The target is a DUF4878 domain-containing protein from a Clostridiales bacterium, possibly a single domain of it. Its site is a largely hydrophobic surface of helices and neighboring strands and loops, with several acidic side chains. The binder is an antibody Fv.

Target sequence: MNSDTSSNPEKALDNYISVVCNGKVNKLEKLAPAEYWEYLEDENDVSMKDAEEQMEELNKTLIRGLEDEYGDNIKVSYKILEKDDASSSDLDEMKDYIKSNYDIPKKSVTDAVELEVELTVRGDDDEETTESTFYAVKVGGDWYICSANGAFLGI

Starting Fv: VH: EVHLQQSGPELVKPGASVKMSCKTSGYIEIYEILHWMKQSHGKSLEWIGGIFLKFGVKTYNQKFKVRATLTVGRSSSTAYMDLRSLTSEDSAVYYCVRMNNFLFPILDVWGAGTTVTVSS VL: DIVLTQSPGSLTVSLGQRATISCRASESVKLGSLILLHWYQQKPGQSPKLLIYRSSKLNFGIPARFNGSGSGTDFALTINPVEADDVATYFCQQNYSEPLTFGGGTKLEIK

This is the structural model for those sequences.
């Protein structure tokens, strides 16, 4: 296991942005629990290698488009503005979704937060800042970015 | 659940421009792309271009690049397509379509379409 | 541009029979092990509806009488048995490379 385990929501967000925006595809496996990746392979015939290749293509498209707008040497950075604990009812909804879709026991899903985040895209020629809401959930002791209802990586 | 709500029909004269909208609901991932498709009556679909909703990053079919402009609104929940210098050949239904461009880059959520009629 | 050639352009079958629609791509649409060719149904006055993704995977809620097959450049959609509700135009589509492209469509009619 590498030193970048997702021990808190902030680290989970850092890993997510690094992979999705900044091309660190070798960290892709850290963005979801091992059971999620097993589910994809078993139910959808998607291997980690397949997923890495698709993320590489996505990154190429995103980065080329950002370079056209903001210049070369693109970097996406973030600042967490607020972190709020999920309500018990929101956490229960996430537990239900995660069990139903990935067969992860509800008892493994122990905490969740909402993150208000300021995203900055910076290139050599320009920069732009926007605000976005992210969600994170703790599964098996590690944190992962998810959708509002607990879906990992849009699924 | 993601839903796409497209703006209403447009009747315009040759040479005019039209700007149509597509409003998304629900959580938007950084890598989600909204595509625009043209379908003339009785014909297949043509891809106009796509836009990453969070960052406003666009890609275009070269056929449409000089006349089409894709944008997103302040909240990234609404995408727009501006199509200029219309001719009768632009009479068509225009769809916005979501693609999850990561694991399964499929066109899974379709808007109901915006009908554009160009008549003299 | 990857050209998708569908055949036939139209097809008339009796209820209960098998319909087969082919789609040939001008070049491979495979990324690693993933086949990026998909099938849509479009009924008159409606937007397209995803039937089959990645050549052979049924989309949620699609009856098992729809079957997709093929790899490389040659693909087929089979409907068996054909029902009255299947009157529509069917399209294949690839998103292996930009521009995204569609086949010319196949109109299915009931005799």
């Amino acid at each position: 296991m590498n030193s970048d385990t997702s021990s808190n929501p902030e680290k989970a967000l850092d890993n997510y942005i690094s992979v999705v925006c900044n091309g660190k595809v070798n960290k892709l496996e850290k963005l979801a629990p091992a059971e999620y990746w097993e589910y994809l392979e078993d139910e959808n015939d998607v291997s980690m290698k397949d997923a890495e290749e698709q993320m590489e293509e996505l990154n190429k498209t995103l980065i080329r488009g950002l370079e056209d707008e903001y210049g070369d040497n693109i970097k996406v950075s973030y600042k967490i503005l607020e972190k709020d604990d999920a309500s018990s009812s929101d956490l229960d909804e996430m537990k239900d979704y995660i069990k139903s879709n990935y067969d992860i026991p509800k008892k493994s899903v122990t905490d969740a937060v909402e993150l208000e985040v300021e995203l900055t895209v910076r290139g050599d020629d320009d920069e732009e800042t926007t605000e976005s809401t992210f969600y994170a959930v703790k599964v098996g002791g590690d944190w992962y970015i998810c959708s509002a209802n607990g879906a990992f990586l849009g699924i | 659940e993601v839903h796409l709500q497209q703006s209403g029909p447009e009747l315009v004269k040759p040479g005019a421009s039209v700007k149509m909208s597509c409003k998304t609901s629900g959580y938007i991932e950084i890598y989600e792309i909204l595509h625009w498709m043209k379908q003339s009556h009785g014909k297949s679909l043509e891809w106009i271009g796509g836009i990453f909703l969070k960052f406003g990053v666009k890609t275009y079919n070269q056929k449409f690049k000089v006349r089409a402009t894709l944008t997103v609104g302040r909240s990234s929940s609404t995408a727009y397509m501006d199509l200029r210098s219309l001719t009768s050949e632009d009479s068509a239904v225009y769809y916005c379509v979501r693609m999850n461009n990561f694991l399964f880059p499929i066109l899974d959520v379709w808007g109901a379409g915006t009908t554009v009629t160009v008549s003299s | 541009d990857i050209v998708l050639t569908q055949s036939p352009g139209s097809l008339t079958v009796s209820l209960g029979q098998r319909a087969t629609i082919s789609c040939r791509a001008s070049e491979s649409v495979k990324l690693g092990s993933l086949i990026l060719l998909h099938w849509y149904q479009q009924k008159p006055g409606q937007s397209p509806k995803l039937l089959i993704y990645r050549s052979s995977k049924l989309n949620f809620g699609i009856p098992a009488r729809f079957n997709g097959s093929g790899s490389g450049t040659d693909f087929a959609l089979t409907i068996n048995p054909v029902e009255a509700d299947d009157v529509a135009t069917y399209f294949c589509q690839q998103n292996y490379s930009e521009p995204l492209t569609f086949g010319g469509g196949t109109k299915l009619e009931i005799k």

All structures and effects on binding described here are computed by a model, not measured. Binder residues carry H: for the heavy chain or L: for the light chain, and unprefixed residues belong to the target. Numbering runs sequentially along each chain.

The first design changes H:Phe102 to Tyr in CDR-H3, and the model expects binding to hold. The phenylalanine lies against Leu28, Met55 and Leu153, whereas the tyrosine meets Leu58 and Leu153. Nearby, H:Tyr31 trades Leu153 for Met55. The interface seems to absorb the added hydroxyl by rearranging, and the starting Fv remains the best design so far.

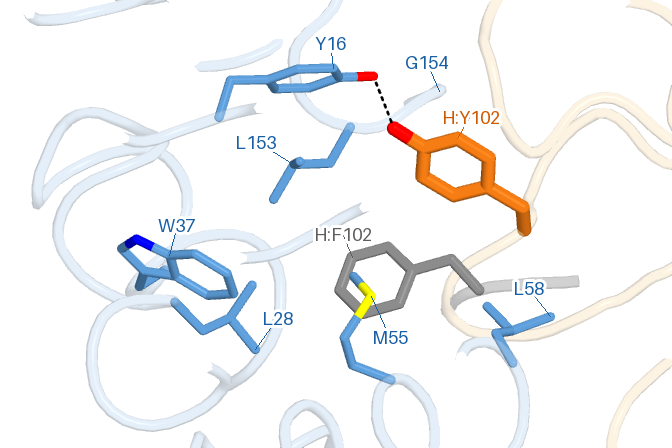
H:Phe102 to Tyr near Leu28, Met55 and Leu153, with the old side chain gray, the new one orange and target residues blue. Here and below, any dashes link polar atoms that lie close in one sampled model; the text goes by what most predictions agree on, which may be fewer bonds.

In CDR-L1, L:Leu34 to Phe makes little difference to predicted binding. Both side chains rest on Asp50 and Gln54, and the ring also reaches Val46. This partly polar patch may offer little reward for extra hydrophobic area. The edit is not kept.

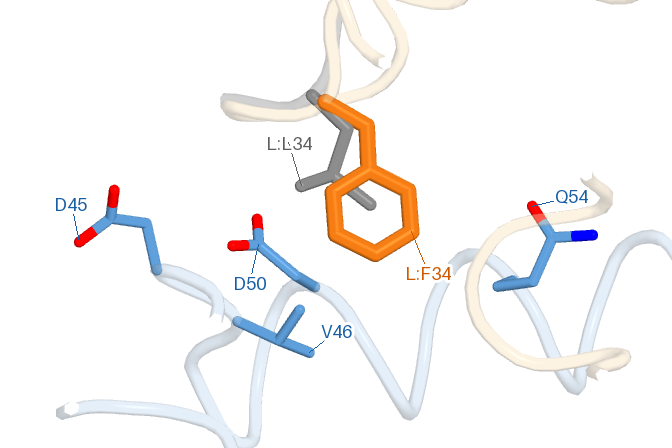
L:Leu34 to Phe, with Val46, Asp50 and Gln54.

Per the model, H:Phe55 to Val in CDR-H2 lowers affinity for the target. The phenylalanine occupies a hydrophobic pocket between helices and strands, lined by Cys21, Leu62, Leu66, Val76 and Val121. Valine only grazes Leu62. It is probably too short to fill the pocket, and a new salt bridge from H:Lys58 to Glu69 does not appear to compensate. Phenylalanine stays.

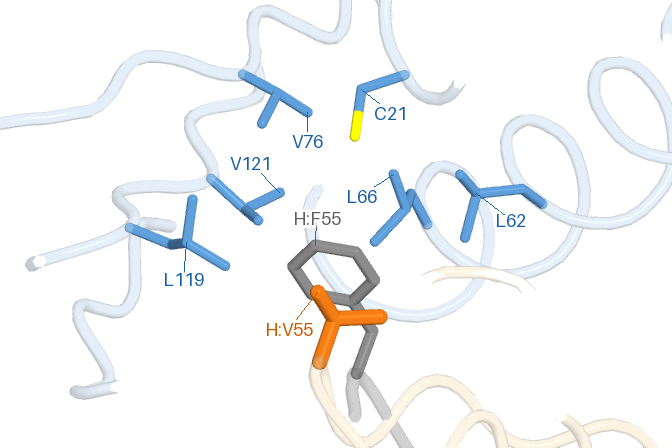
H:Phe55 to Val, with Cys21, Leu62, Leu66, Val76 and Val121.

The next design pairs H:Val57 to Phe in CDR-H2 with H:Leu103 to Arg in CDR-H3. Here is what the pair does to this binder: it sharply lowers predicted affinity. The valine lies on Gly65 and Leu66, while the new ring contacts Leu62, Leu66, Val76 and Val121, the pocket used by H:Phe55. Arginine keeps the leucine's contact with Ile155 but exchanges Tyr36 and Ala51 for Leu40 and Asn44, and the Fv shifts on the target. Crowding by the ring or a charge in hydrophobic surroundings could be responsible. Both edits are discarded.

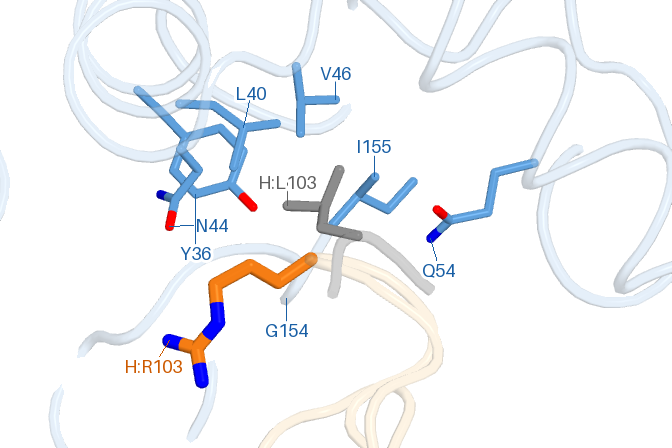
H:Leu103 to Arg, with Tyr36, Leu40, Asn44 and Ile155.

Evaluated together, H:Ile30 to Glu in CDR-H1 and H:Thr59 to Lys in CDR-H2 badly hurt modelled binding. The isoleucine touches Val20, Cys21 and Phe134, of which glutamate retains only Phe134. The lysine reaches Thr61, where threonine has no stable contact. Stripping water from a carboxylate on a nonpolar patch is costly, so the glutamate is a plausible cause, although the lysine cannot be excluded. Neither is kept.

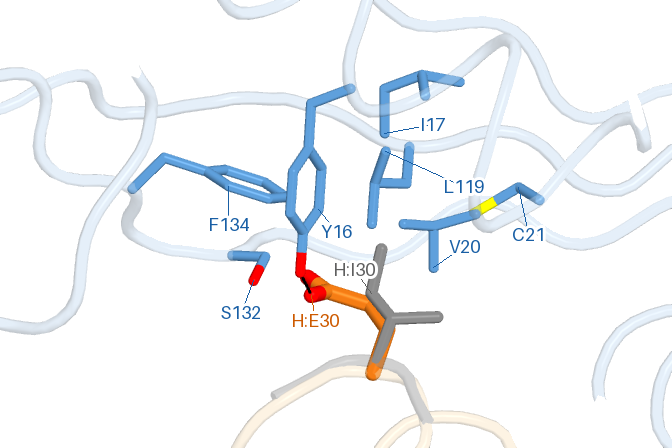
H:Ile30 to Glu, with Val20, Cys21 and Phe134.

For H:Phe55 to Ile combined with H:Leu103 to Phe, the predicted effect is neutral. Isoleucine keeps only Leu62 from the pocket. Meanwhile the ring at H:103 gives up Ile155, retains Tyr36 and Ala51, and spreads onto Leu28, Trp37, Leu40, Gln54, Met55 and Leu153. A gain in one place may offset a loss in the other, but neither edit is tested alone. The best design so far is unchanged.

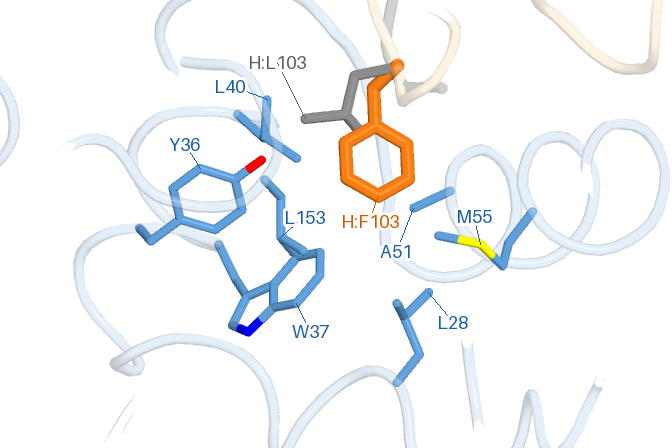
H:Leu103 to Phe, with Leu28, Tyr36, Trp37, Leu40 and Met55.

For H:Phe55 to Tyr, the model expects binding to fall. Tyrosine still meets Leu62 and Val121 but loses Cys21, Leu66 and Val76. The two side chains differ only by a hydroxyl, which suggests that the pocket accommodates this polar tip poorly. The edit is dropped.

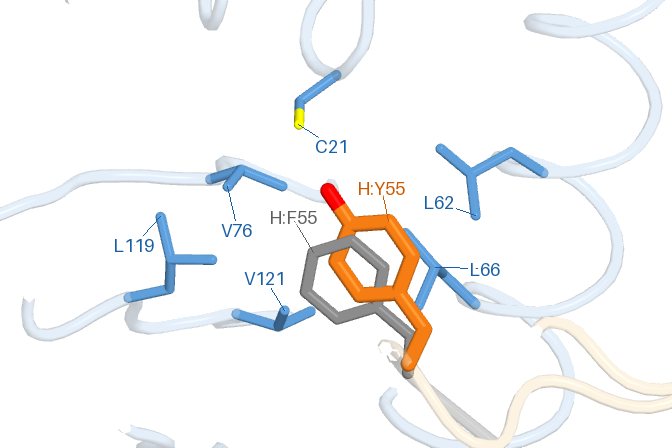
H:Phe55 to Tyr, with Cys21, Leu62, Val76 and Val121.

H:Phe55 to Trp is predicted to leave binding about where it is. The indole keeps Cys21, Leu62 and Val76 and exchanges Leu66 and Val121 for Leu119, while H:Lys54 loses its hydrogen bond to Ser132. A large, mostly nonpolar ring seems to satisfy the pocket, with no further benefit from extra size. Phenylalanine is retained.

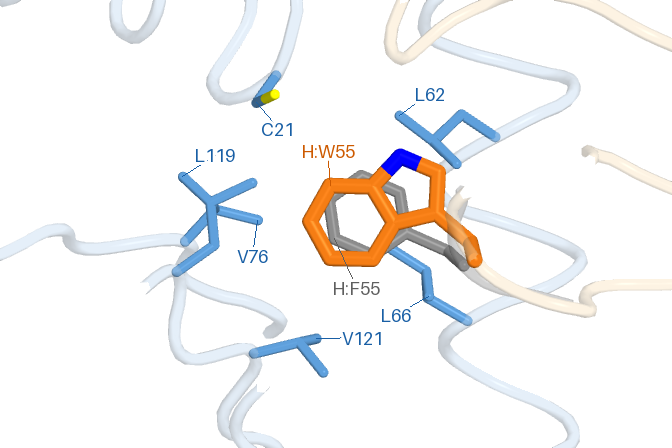
H:Phe55 to Trp, with Cys21, Leu62, Val76 and Leu119.

Per the model, H:Lys54 to Glu in CDR-H2 does not appreciably alter affinity. Both side chains hydrogen-bond to Ser132, and glutamate also leans on Leu119. A serine hydroxyl can donate or accept a hydrogen bond, which may explain why either charge is tolerated. Lysine stays.

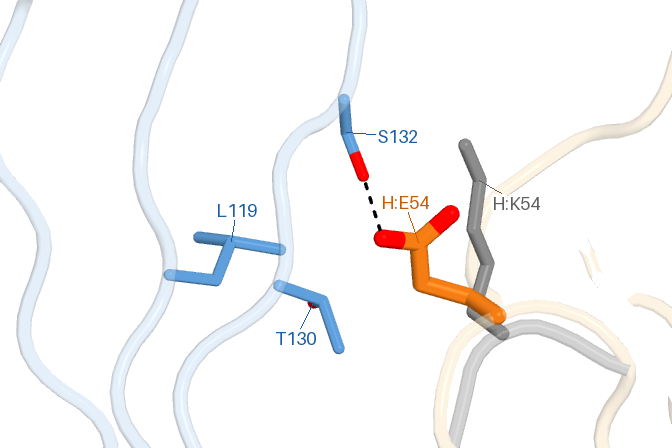
H:Lys54 to Glu, with Leu119, Thr130 and Ser132.

Another design combines H:Val57 to Leu with L:Ser33 to Gly in CDR-L1, and the pair greatly lowers computed affinity. Leucine adds Leu62 to the valine's contacts with Gly65 and Leu66, but H:Phe55 loses Leu66. Glycine preserves the backbone hydrogen bond to Asp50 and removes the one made by the serine hydroxyl. Crowding beside the pocket, the missing bond and a more flexible loop could each contribute. Both edits are set aside.

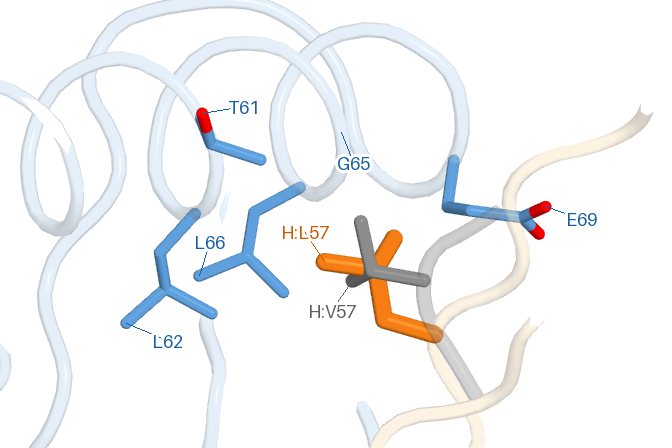
H:Val57 to Leu, with Leu62, Gly65 and Leu66.

Evaluated as a pair in CDR-H3, H:Phe102 to Asn and H:Pro105 to Asn neither help nor hurt predicted binding. Position H:102 leaves Leu28, Met55 and Leu153 for Gly154 and Ile155. At H:105, a glancing contact with Gln54 becomes a hydrogen bond, and H:Tyr31 again moves onto Met55. These adjustments may make up for the missing ring. The starting Fv is still the best design so far.

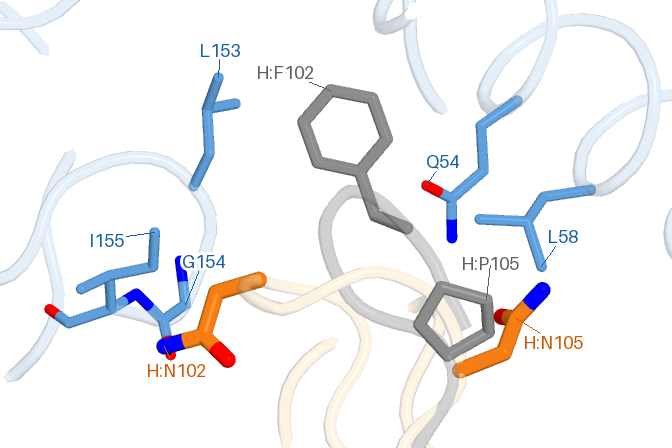
H:Phe102 to Asn and H:Pro105 to Asn, with the old binder laid onto the new pose, near Gln54, Leu153, Gly154 and Ile155.

For H:Tyr31 to Asn in CDR-H1, the predicted effect on binding is favorable. Tyrosine contacts Val20, Leu58 and Leu153 and hydrogen-bonds to the backbone of Leu153 and Gly154. Asparagine keeps only Val20, so its own contacts do not explain the gain. Around it, H:Tyr27 gains Ala148, H:Ile30 trades Val20 for Leu119, H:Phe102 gains Tyr16 and H:Phe52 loses Leu58. Perhaps the smaller residue lets its neighbors settle better. This becomes the best design so far, and H:Asn31 is carried forward.

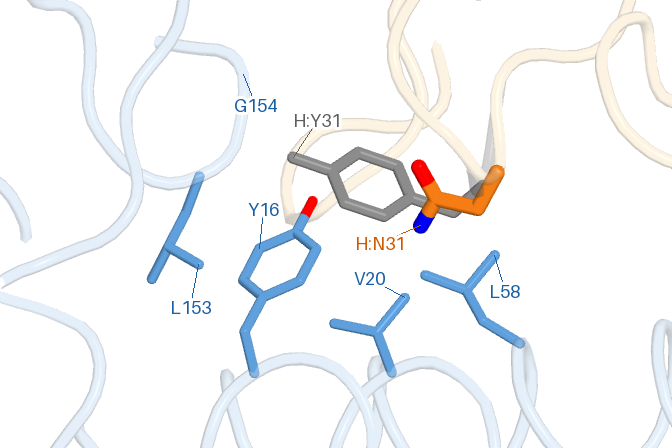
H:Tyr31 to Asn, with Val20, Leu58, Leu153 and Gly154.

For H:Lys58 to Arg in CDR-H2, made on this new background, the model expects binding to hold. Lysine only brushes Glu69, whereas arginine forms a salt bridge with it. Ion pairs must compete with water, which may be why this one brings no clear gain. The edit is not adopted.

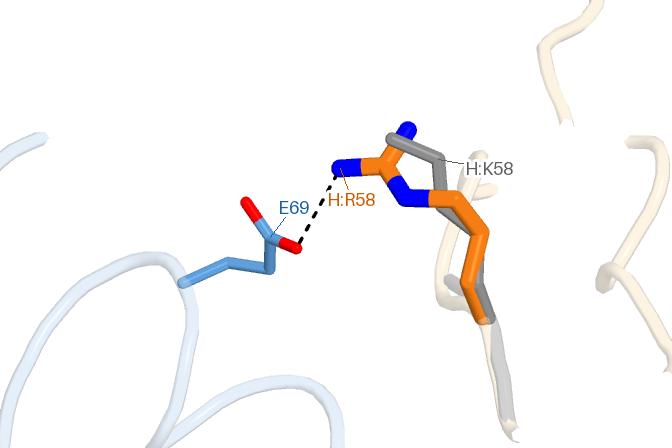
H:Lys58 to Arg, with Glu69.

H:Val57 to Ala together with L:Gly32 to Ser in CDR-L1 is predicted to improve binding. Alanine covers Gly65 and Leu66 as valine does, with less bulk. Where glycine scarcely meets Glu53, serine sits against Asp50 and Glu53 and hydrogen-bonds to Asp50. Among other shifts, H:Phe55 picks up Val76 and H:Lys58 pairs with Glu69. A closer fit against the helix, the new hydrogen bond or both could account for the gain. Both edits are kept.

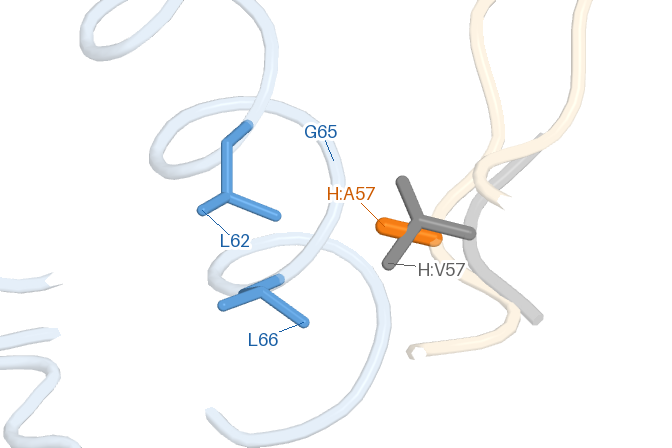
H:Val57 to Ala, with Leu62, Gly65 and Leu66.

The best design overall therefore carries H:Tyr31 to Asn, H:Val57 to Ala and L:Gly32 to Ser. It is predicted to bind far better than the starting Fv, and the model is confident in its interface.

Final Fv: VH: EVHLQQSGPELVKPGASVKMSCKTSGYIEINEILHWMKQSHGKSLEWIGGIFLKFGAKTYNQKFKVRATLTVGRSSSTAYMDLRSLTSEDSAVYYCVRMNNFLFPILDVWGAGTTVTVSS VL: DIVLTQSPGSLTVSLGQRATISCRASESVKLSSLILLHWYQQKPGQSPKLLIYRSSKLNFGIPARFNGSGSGTDFALTINPVEADDVATYFCQQNYSEPLTFGGGTKLEIK

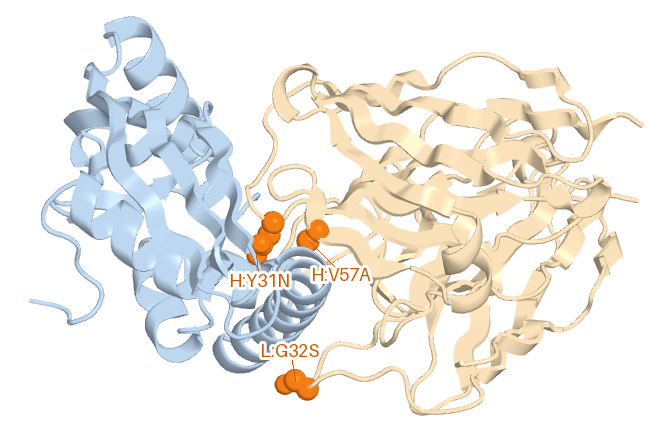
The final complex, with the target pale blue, the binder pale orange and the side chains that differ from the start as orange spheres.

Against this target, the predictions favor a hydrophobic core supplied by the heavy chain. The clearest preference is at H:55, where Phe or Trp suits the pocket around Cys21, Leu62 and Val76. Nonpolar residues also appear preferable at H:30, against Cys21 and Phe134, and at H:103. Alongside them, H:Phe104 covers Leu40, Val46 and Ile155, and the more tolerant H:102 lies on Met55, Leu58 and Leu153.

Around that core, the predictions favor small side chains and hydrogen bonds: Asn rather than Tyr at H:31 and, on the evidence of paired edits only, Ala at H:57 and serines at L:32 and L:33 facing Asp50. They argue against Val or Tyr at H:55 and, less certainly, against charge at H:30 or H:103, bulk at H:57 and Gly at L:33. Extra contacts alone, whether from a ring at L:34 or a salt bridge at H:58, are not enough to raise predicted affinity.